The target is a bacterial YdhG-like domain-containing protein.

Target sequence: MADSPSDKIDARIDELGDWRGDTLALIRTLIKKAVPDVTEEWKWRGVPTWYHDGMICTGETYKDKVKVTFAKGASLDDPAGLFNSSLGGNTRRAIDIADGDNLDQDAFMALIRAAVALNAQ

Starting nanobody, numbered sequentially along the chain: QLQLQESGPGLVKPSETLSLTCTVSGGSVNIGSLILGWIRQPPGKGLEWIGDIYVLDITNYNPSLENRVTISVDTSKNQFSLKLSSVTAADTAVYYCARMPYRSRPGLNFYVRGQGTLVTVSS

Here is the predicted structure of the unmutated complex.
Amino acid sequence: MADSPSDKIDARIDELGDWRGDTLALIRTLIKKAVPDVTEEWKWRGVPTWYHDGMICTGETYKDKVKVTFAKGASLDDPAGLFNSSLGGNTRRAIDIADGDNLDQDAFMALIRAAVALNAQ
Amino acid sequence: QLQLQESGPGLVKPSETLSLTCTVSGGSVNIGSLILGWIRQPPGKGLEWIGDIYVLDITNYNPSLENRVTISVDTSKNQFSLKLSSVTAADTAVYYCARMPYRSRPGLNFYVRGQGTLVTVSS
């Protein structure tokens, strides 16, 4: 198996082998398009995590959803209304993606870029 | 869940463009995590991955074909297509459209595929 965080994320996607892996791959692809020099990490014994000047978000997989949690989501404008989970939290906001959900790709990348801009402040 | 059906001309002349359409039912092609692709099987040979697309704009092509292949999606018709330019007799094959899992490496895995359509390249 892989040793780098990026290799571990590759392996997770391949091991899932279902719509959750496909969704995680899409999220990762969009993050890399928005932030070409993003750092990938493998935290807390198995959580894909993306960093640029601080944590941007995590990508967790569950039986019925993929959850993207923005570390500073409460401080981000979300004009497209992507956040649908962790809405009561002081700092975090999340996007829960179920099988068959359609993620607005441009809005997601805009949210990622906003998180990077917030980190740089 | 998804059902896939190939359509297009069964005969294409050498040097012309092979053009196939896959009609999707039982779900929408406009799902960002959906990976749709094409595979083919030349007579007497194994399956060959041609390429795939993340719904609208992220494509992966077999390096041996990438200069000649285009895969695109028409969300209004719930279809996706294959164009393969400058064909020769070596492109004669049964062509299948498929829904595929994401893989970190190109592969021939698929969740579902169509029945296939024979395309013969001949003068």
């Amino acid at each position: 198996m892989a040793d780098s965080p990026s290799d571990k994320i590759d392996a997770r996607i391949d091991e899932l082998g279902d719509w959750r892996g496909d969704t995680l791959a899409l999220i990762r692809t969009l993050i890399k398009k928005a932030v070409p020099d993003v750092t990938e990490e493998w935290k807390w014994r198995g959580v894909p995590t993306w960093y640029h000047d601080g944590m941007i978000c995590t990508g967790e997989t569950y039986k019925d959803k993929v959850k993207v949690t923005f570390a500073k989501g409460a401080s981000l404008d979300d004009p497209a209304g992507l956040f649908n989970s962790s809405l009561g939290g002081n700092t975090r906001r999340a996007i829960d993606i179920a099988d068959g959900d359609n993620l607005d790709q441009d809005a997601f990348m805009a949210l990622i870029r906003a998180a990077v801009a917030l980190n740089a402040q | 869940q998804l059902q896939l059906q190939e359509s297009g001309p069964g005969l294409v002349k050498p040097s012309e463009t092979l053009s196939l359409t896959c009609t999707v039912s039982g779900g929408s092609v406009n799902i960002g995590s959906l990976i749709l692709g094409w595979i083919r099987q030349p007579p007497g040979k194994g399956l060959e991955w041609i390429g795939d697309i993340y719904v609208l704009d992220i494509t992966n092509y077999n390096p041996s074909l990438e200069n000649r292949v285009t895969i695109s999606v028409d969300t209004s018709k719930n279809q996706f297509s294959l164009k393969l330019s400058s064909v020769t007799a070596a492109d004669t094959a049964v062509y299948y459209c498929a829904r595929m899992p994401y893989r970190s490496r190109p592969g021939l895995n698929f969740y579902v595929r169509g029945q296939g359509t024979l395309v013969t390249v001949s003068s």

All structures and binding changes come from computational predictions, not measurements.

The first variant is S104H+Y111R, in the binder's CDR3. S104 hydrogen-bonds to target D14, and Y111 to target D22 and the G17 and D18 backbone. Scoring suggests much poorer binding, so the start remains the working design. No reliable complex emerges. Arginine suits this acidic patch in charge, but may not reproduce tyrosine's geometry.

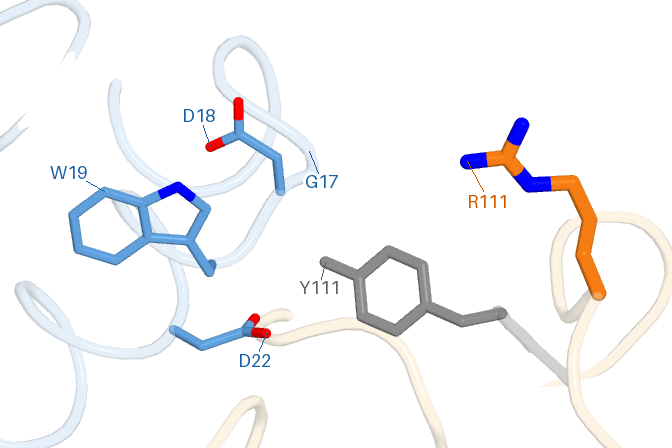
Y111R is overlaid on the earlier pose, with the old side chain gray, the new one orange and target G17, D18, W19 and D22 blue. Only one of the repeated predictions is pictured each time, with dashes for its possible hydrogen bonds; the description keeps to bonds found in a majority of the models.

L34Y+P101G replaces a CDR1 leucine with no stable contact and a CDR3 proline that grazes target D22. We'd expect stronger binding, and this becomes the working design. Y34 and G101 only brush target G100 and D22, respectively, but binder R99 gains a salt bridge to D22 and Y111 packs against it. Glycine's flexibility may let CDR3 settle, though neither edit is tested alone.

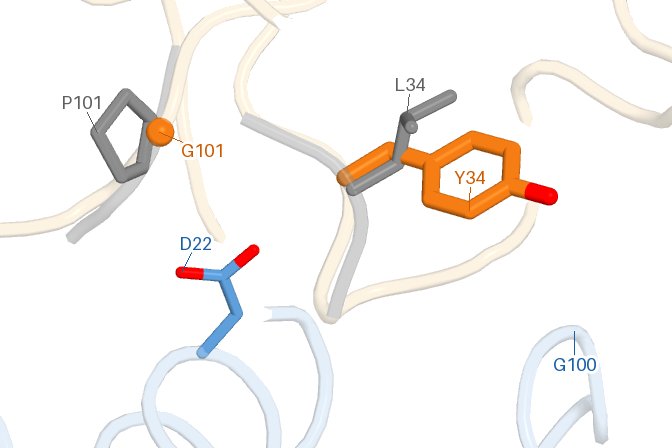
L34Y+P101G is shown with target D22 and G100.

In S33T+Y54P, the original serine rests against target D22 and L26, while the CDR2 tyrosine packs against L26 and hydrogen-bonds to its backbone. With these edits, the target is predicted to find the binder a much looser partner. The new contacts are uncertain; proline removes the ring and may distort CDR2.

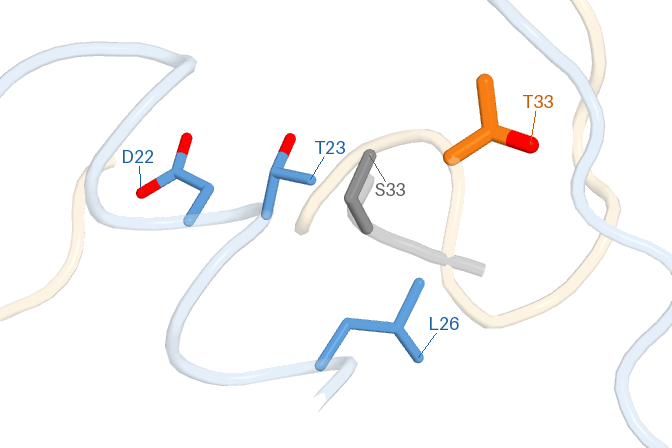
S33T is overlaid on the earlier pose beside target D22, T23 and L26.

Y54P+V55L changes adjacent residues that both lie against target L26. Given these edits, the variant is expected to fall far short of the working design. It cannot be placed reliably, and the recurring proline is the likeliest suspect.

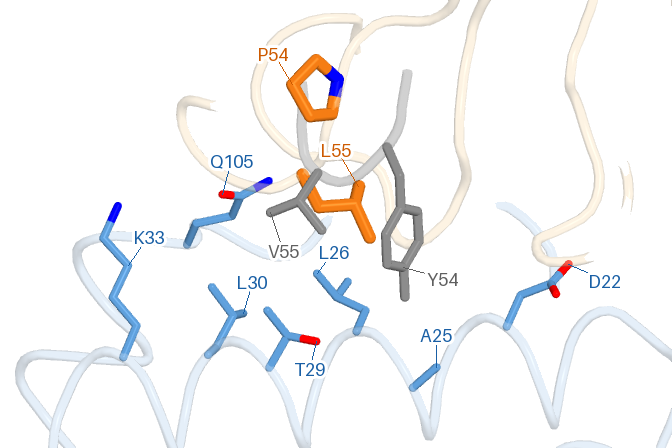
Y54P+V55L is shown with target A25, L26, T29 and Q105.

Y54R+Y102F alters the tyrosine on target L26 and the CDR3 tyrosine lying across target I13, D22 and A25. Our calculations indicate that the pair strongly disfavors complex formation. No clear binding mode results. Charge may sit poorly against leucine, or the Y102 hydroxyl may matter.

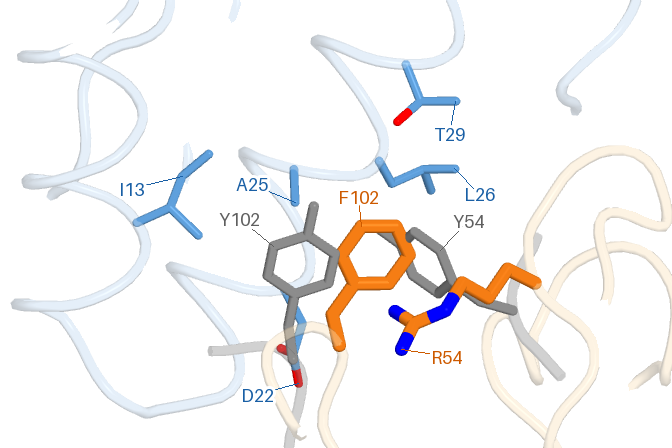
Y54R+Y102F appears with target I13, D22, A25 and L26.

Y54E+S104Y again replaces the ring on target L26, along with a serine that now only skims target D14. Scoring suggests much poorer binding. The geometry is unresolved, but glutamate plausibly clashes in character with both the nonpolar L26 and nearby acidic target D22.

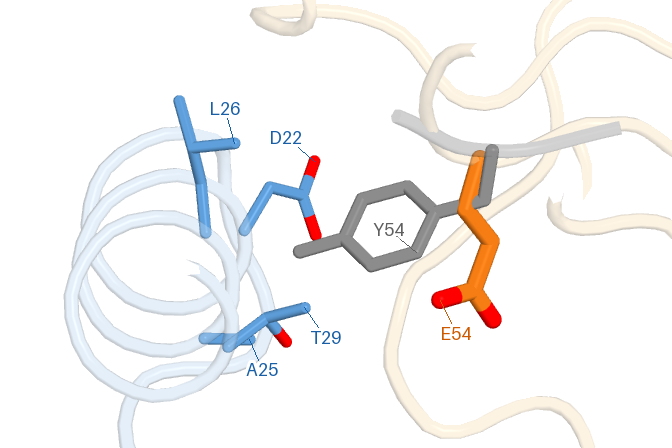
Y54E is laid onto the earlier pose near target D22, A25, L26 and T29.

N30H+S33K edits CDR1, where N30 lightly touches target N102 and S33 meets target D22 and L26. We'd expect binding far weaker than the working design's. No dependable structure results; lysine may be too long for the serine's space, despite the neighboring acid.

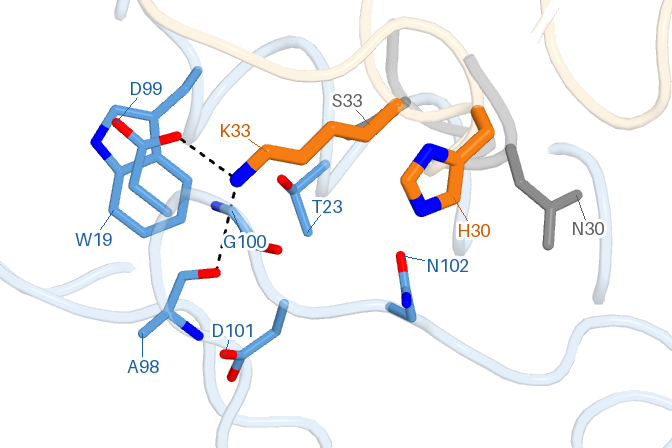
N30H+S33K is shown with target W19, T23 and A98 through N102.

S33K+Y102W enlarges two residues that both contact target D22. Built into the binder, these edits are predicted to make it a much looser partner. Its placement is uncertain, and crowding at either site could be responsible.

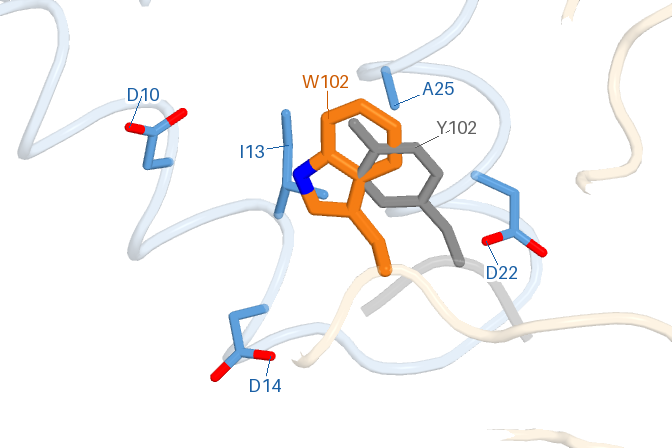
Y102W appears with target I13, D14, D22 and A25.

Y102H+S104G changes the ring on target I13, D22 and A25 and the serine beside target D14. The variant is expected to trail the working design by a wide margin. Its contacts cannot be assigned, but histidine offers less nonpolar surface and glycine may loosen the loop.

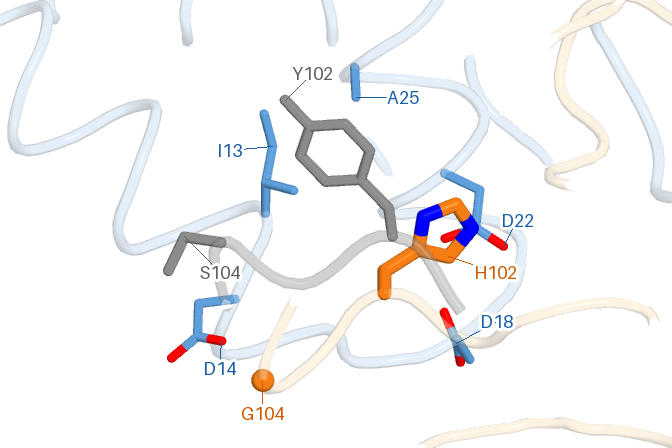
Y102H+S104G is overlaid on the earlier pose with target I13, D14, D22 and A25.

D57W+S104K+Y111K replaces light contacts with target K33 and D14, plus a tyrosine hydrogen-bonded to target D18, W19 and D22. Our calculations indicate that complex formation is strongly disfavored. No credible arrangement emerges, suggesting that positive charge alone cannot substitute for specific packing and hydrogen bonds.

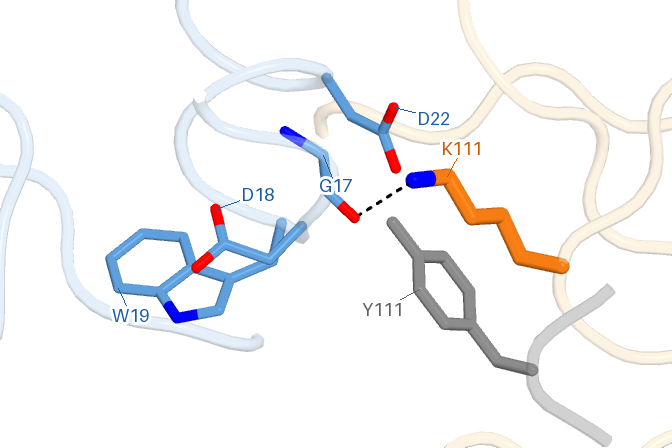
Y111K is shown with target G17, D18, W19 and D22.

Y54F+V55G removes the hydroxyl that bonds to the target L26 backbone and the valine side chain resting on that residue. Scoring suggests much better binding, and both edits enter the working design. F54 packs against target A25 and L26, the G55 backbone hydrogen-bonds to target Q105, and binder I35 reaches target D22. A nonpolar ring may seat better here, although glycine could also contribute.

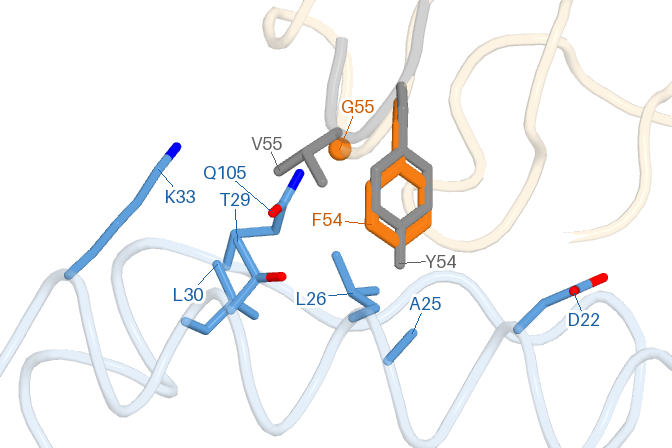
Y54F+V55G appears with target A25, L26, T29 and Q105.

S33N+G55A enlarges the serine against target D22, T23 and L26 and the glycine bonded to target Q105. We'd expect weaker binding than the working design's. N33 keeps its packing and adds a hydrogen bond to T23, but A55 merely grazes L26 and Q105. The lost backbone bond may outweigh the gain.

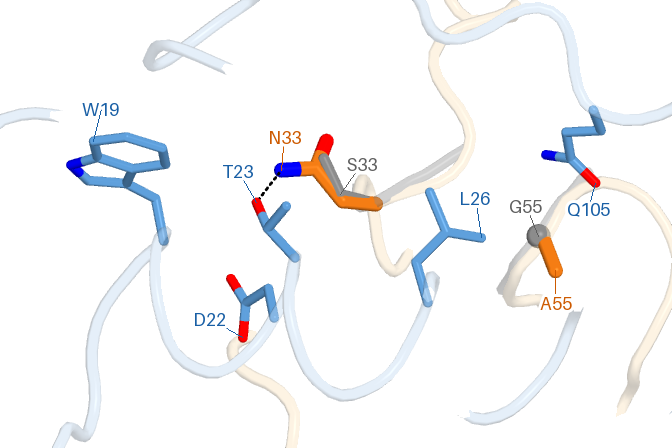
S33N+G55A is shown with target D22, T23, L26 and Q105.

I31K+Y102L replaces an isoleucine on the target's G100–N102 loop and the ring on target I13, D22 and A25. The target is predicted to find this variant a far looser partner. No trustworthy complex is obtained. Leucine may not cover the ring's footprint, and lysine may pack less well than isoleucine.

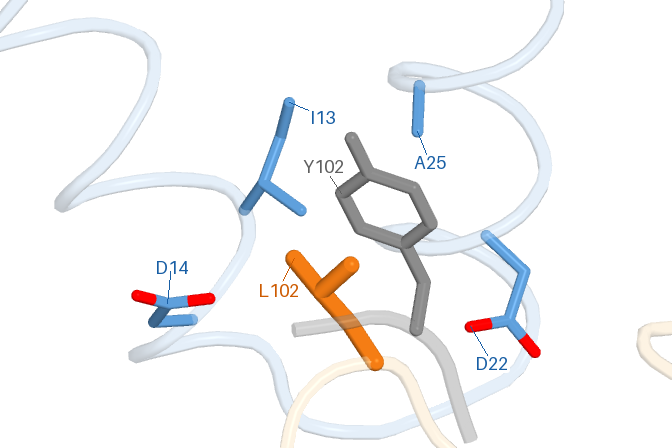
Y102L is laid onto the earlier pose beside target I13, D14, D22 and A25.

In I35V+G55V+G107S, the outgoing I35 touches target D22, G55 bonds to target Q105, and G107 has no stable contact. The variant is expected to surpass the working design, and replaces it. V35 and S107 make no lasting contact, while the restored V55 packs against target L26, T29 and Q105. Binder L56 gains target L30 and K33, and binder R103 gains target G17. Broader nonpolar packing may more than repay the lost salt bridge between binder D57 and target K33.

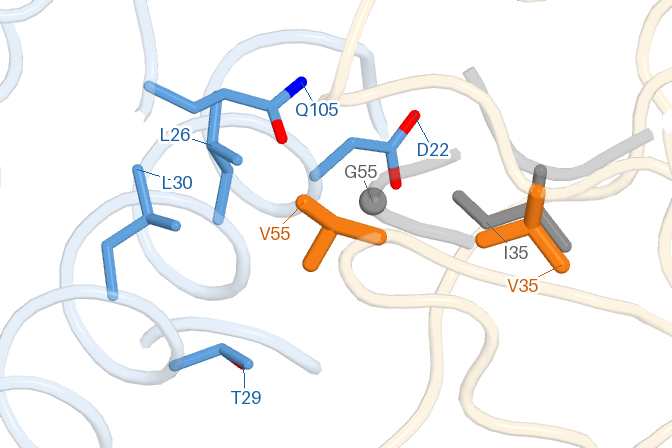
I35V and G55V appear with target D22, L26, T29 and Q105.

G32S+R99K changes a glycine that skims target L26 and Q105 and the arginine paired with target D22. Our calculations indicate that this strongly disfavors the complex. S32 gains packing and a hydrogen bond to Q105, but K99 makes no stable contact and binder L56 leaves target L30 and K33. Lysine may lack the reach to preserve the salt bridge.

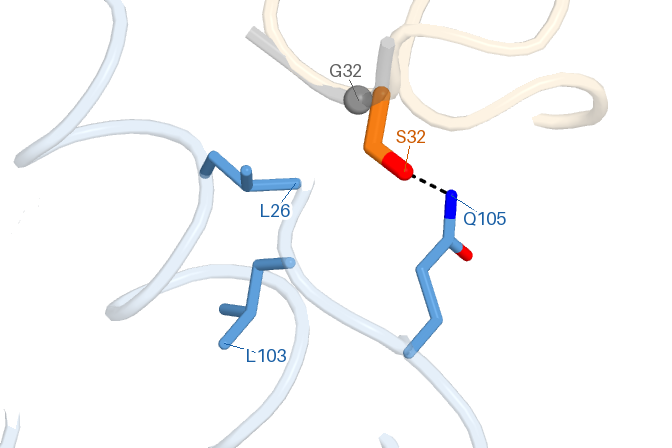
G32S is shown with target L26, L103 and Q105.

L56I+S104D alters the leucine on target L30 and K33 and the serine that touches target D10 and hydrogen-bonds to D14. Scoring suggests much poorer binding. The new interface is undetermined, but those acids would probably repel an aspartate.

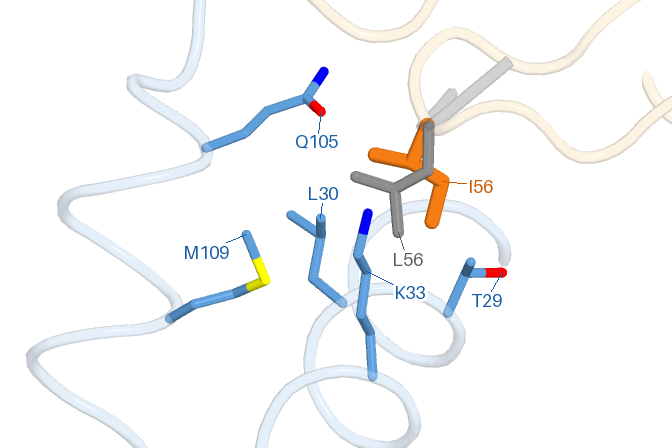
L56I appears with target T29, L30, K33 and M109.

G32E+G101A adds side chains to glycines that lightly touch the target, G32 at L26 and Q105 and G101 at D22. We'd expect far weaker binding. E32 lies against L26, and A101 still grazes D22. Binder L56 loses its packing while D57 regains target K33, as in the G32S variant, so a side chain at position 32 may displace CDR2.

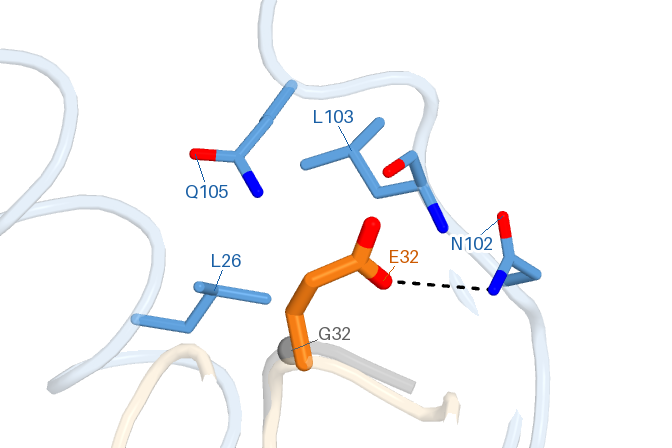
G32E is shown with target L26, N102, L103 and Q105.

I31T+L56K makes two nonpolar residues polar: I31 on target G100 and N102, and L56 on target L30 and K33. The binder is predicted to become a much looser partner. T31 forms a backbone hydrogen bond with target L103, and K56 a salt bridge with target D106, but binder S33 and R99 lose target D22. The binder appears to shift, trading central contacts for peripheral ones.

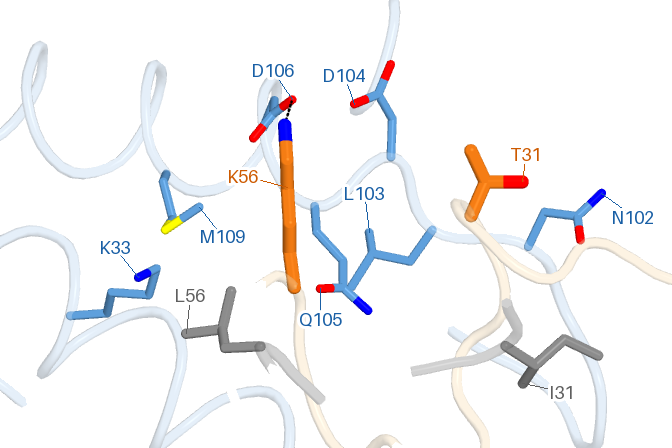
I31T+L56K appears with target L103, D104, Q105 and D106.

The best design overall is the I35V+G55V+G107S variant. It differs from the start by L34Y+I35V+Y54F+P101G+G107S, has a confidently modelled interface, and is predicted to bind far better.

Final sequence: QLQLQESGPGLVKPSETLSLTCTVSGGSVNIGSYVLGWIRQPPGKGLEWIGDIFVLDITNYNPSLENRVTISVDTSKNQFSLKLSSVTAADTAVYYCARMGYRSRPSLNFYVRGQGTLVTVSS

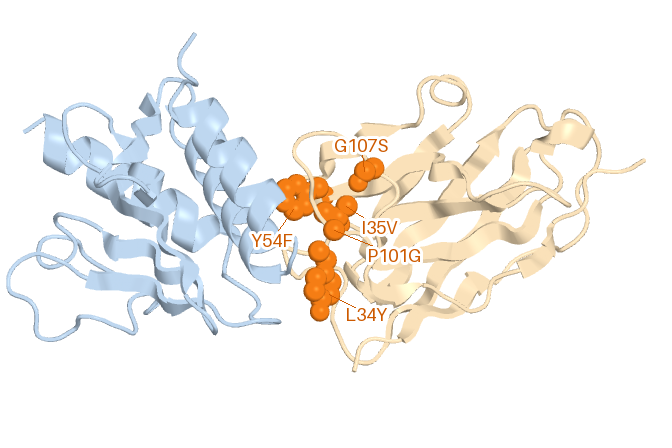
The final complex is shown with the target pale blue, the binder pale orange and side chains that differ from the start as orange spheres.

The predictions favor a binder that surrounds target D22 with precisely placed groups: arginine at 99 for a salt bridge, tyrosine at 111 for packing and hydrogen bonds, and tyrosine at 102, which bonds through its backbone and covers target I13 and A25. Small serines suit position 33, against target D22 and L26, and position 104, beside target D14. The target helix from A25 to K33 favors nonpolar partners, supplied by binder F54, V55 and L56, while binder I31 rests on the target's G100–N102 loop. Glycine is preferred at binder positions 32 and 101.

Because edits are always combined, individual penalties remain inferences. The predictions argue against proline or charge at binder position 54, added bulk at 32 or 33, polar replacements at 31 and 56, an acid at 104, and replacing R99, Y102 or Y111. Although the site is acidic, no variant that adds lysine or arginine improves predicted binding.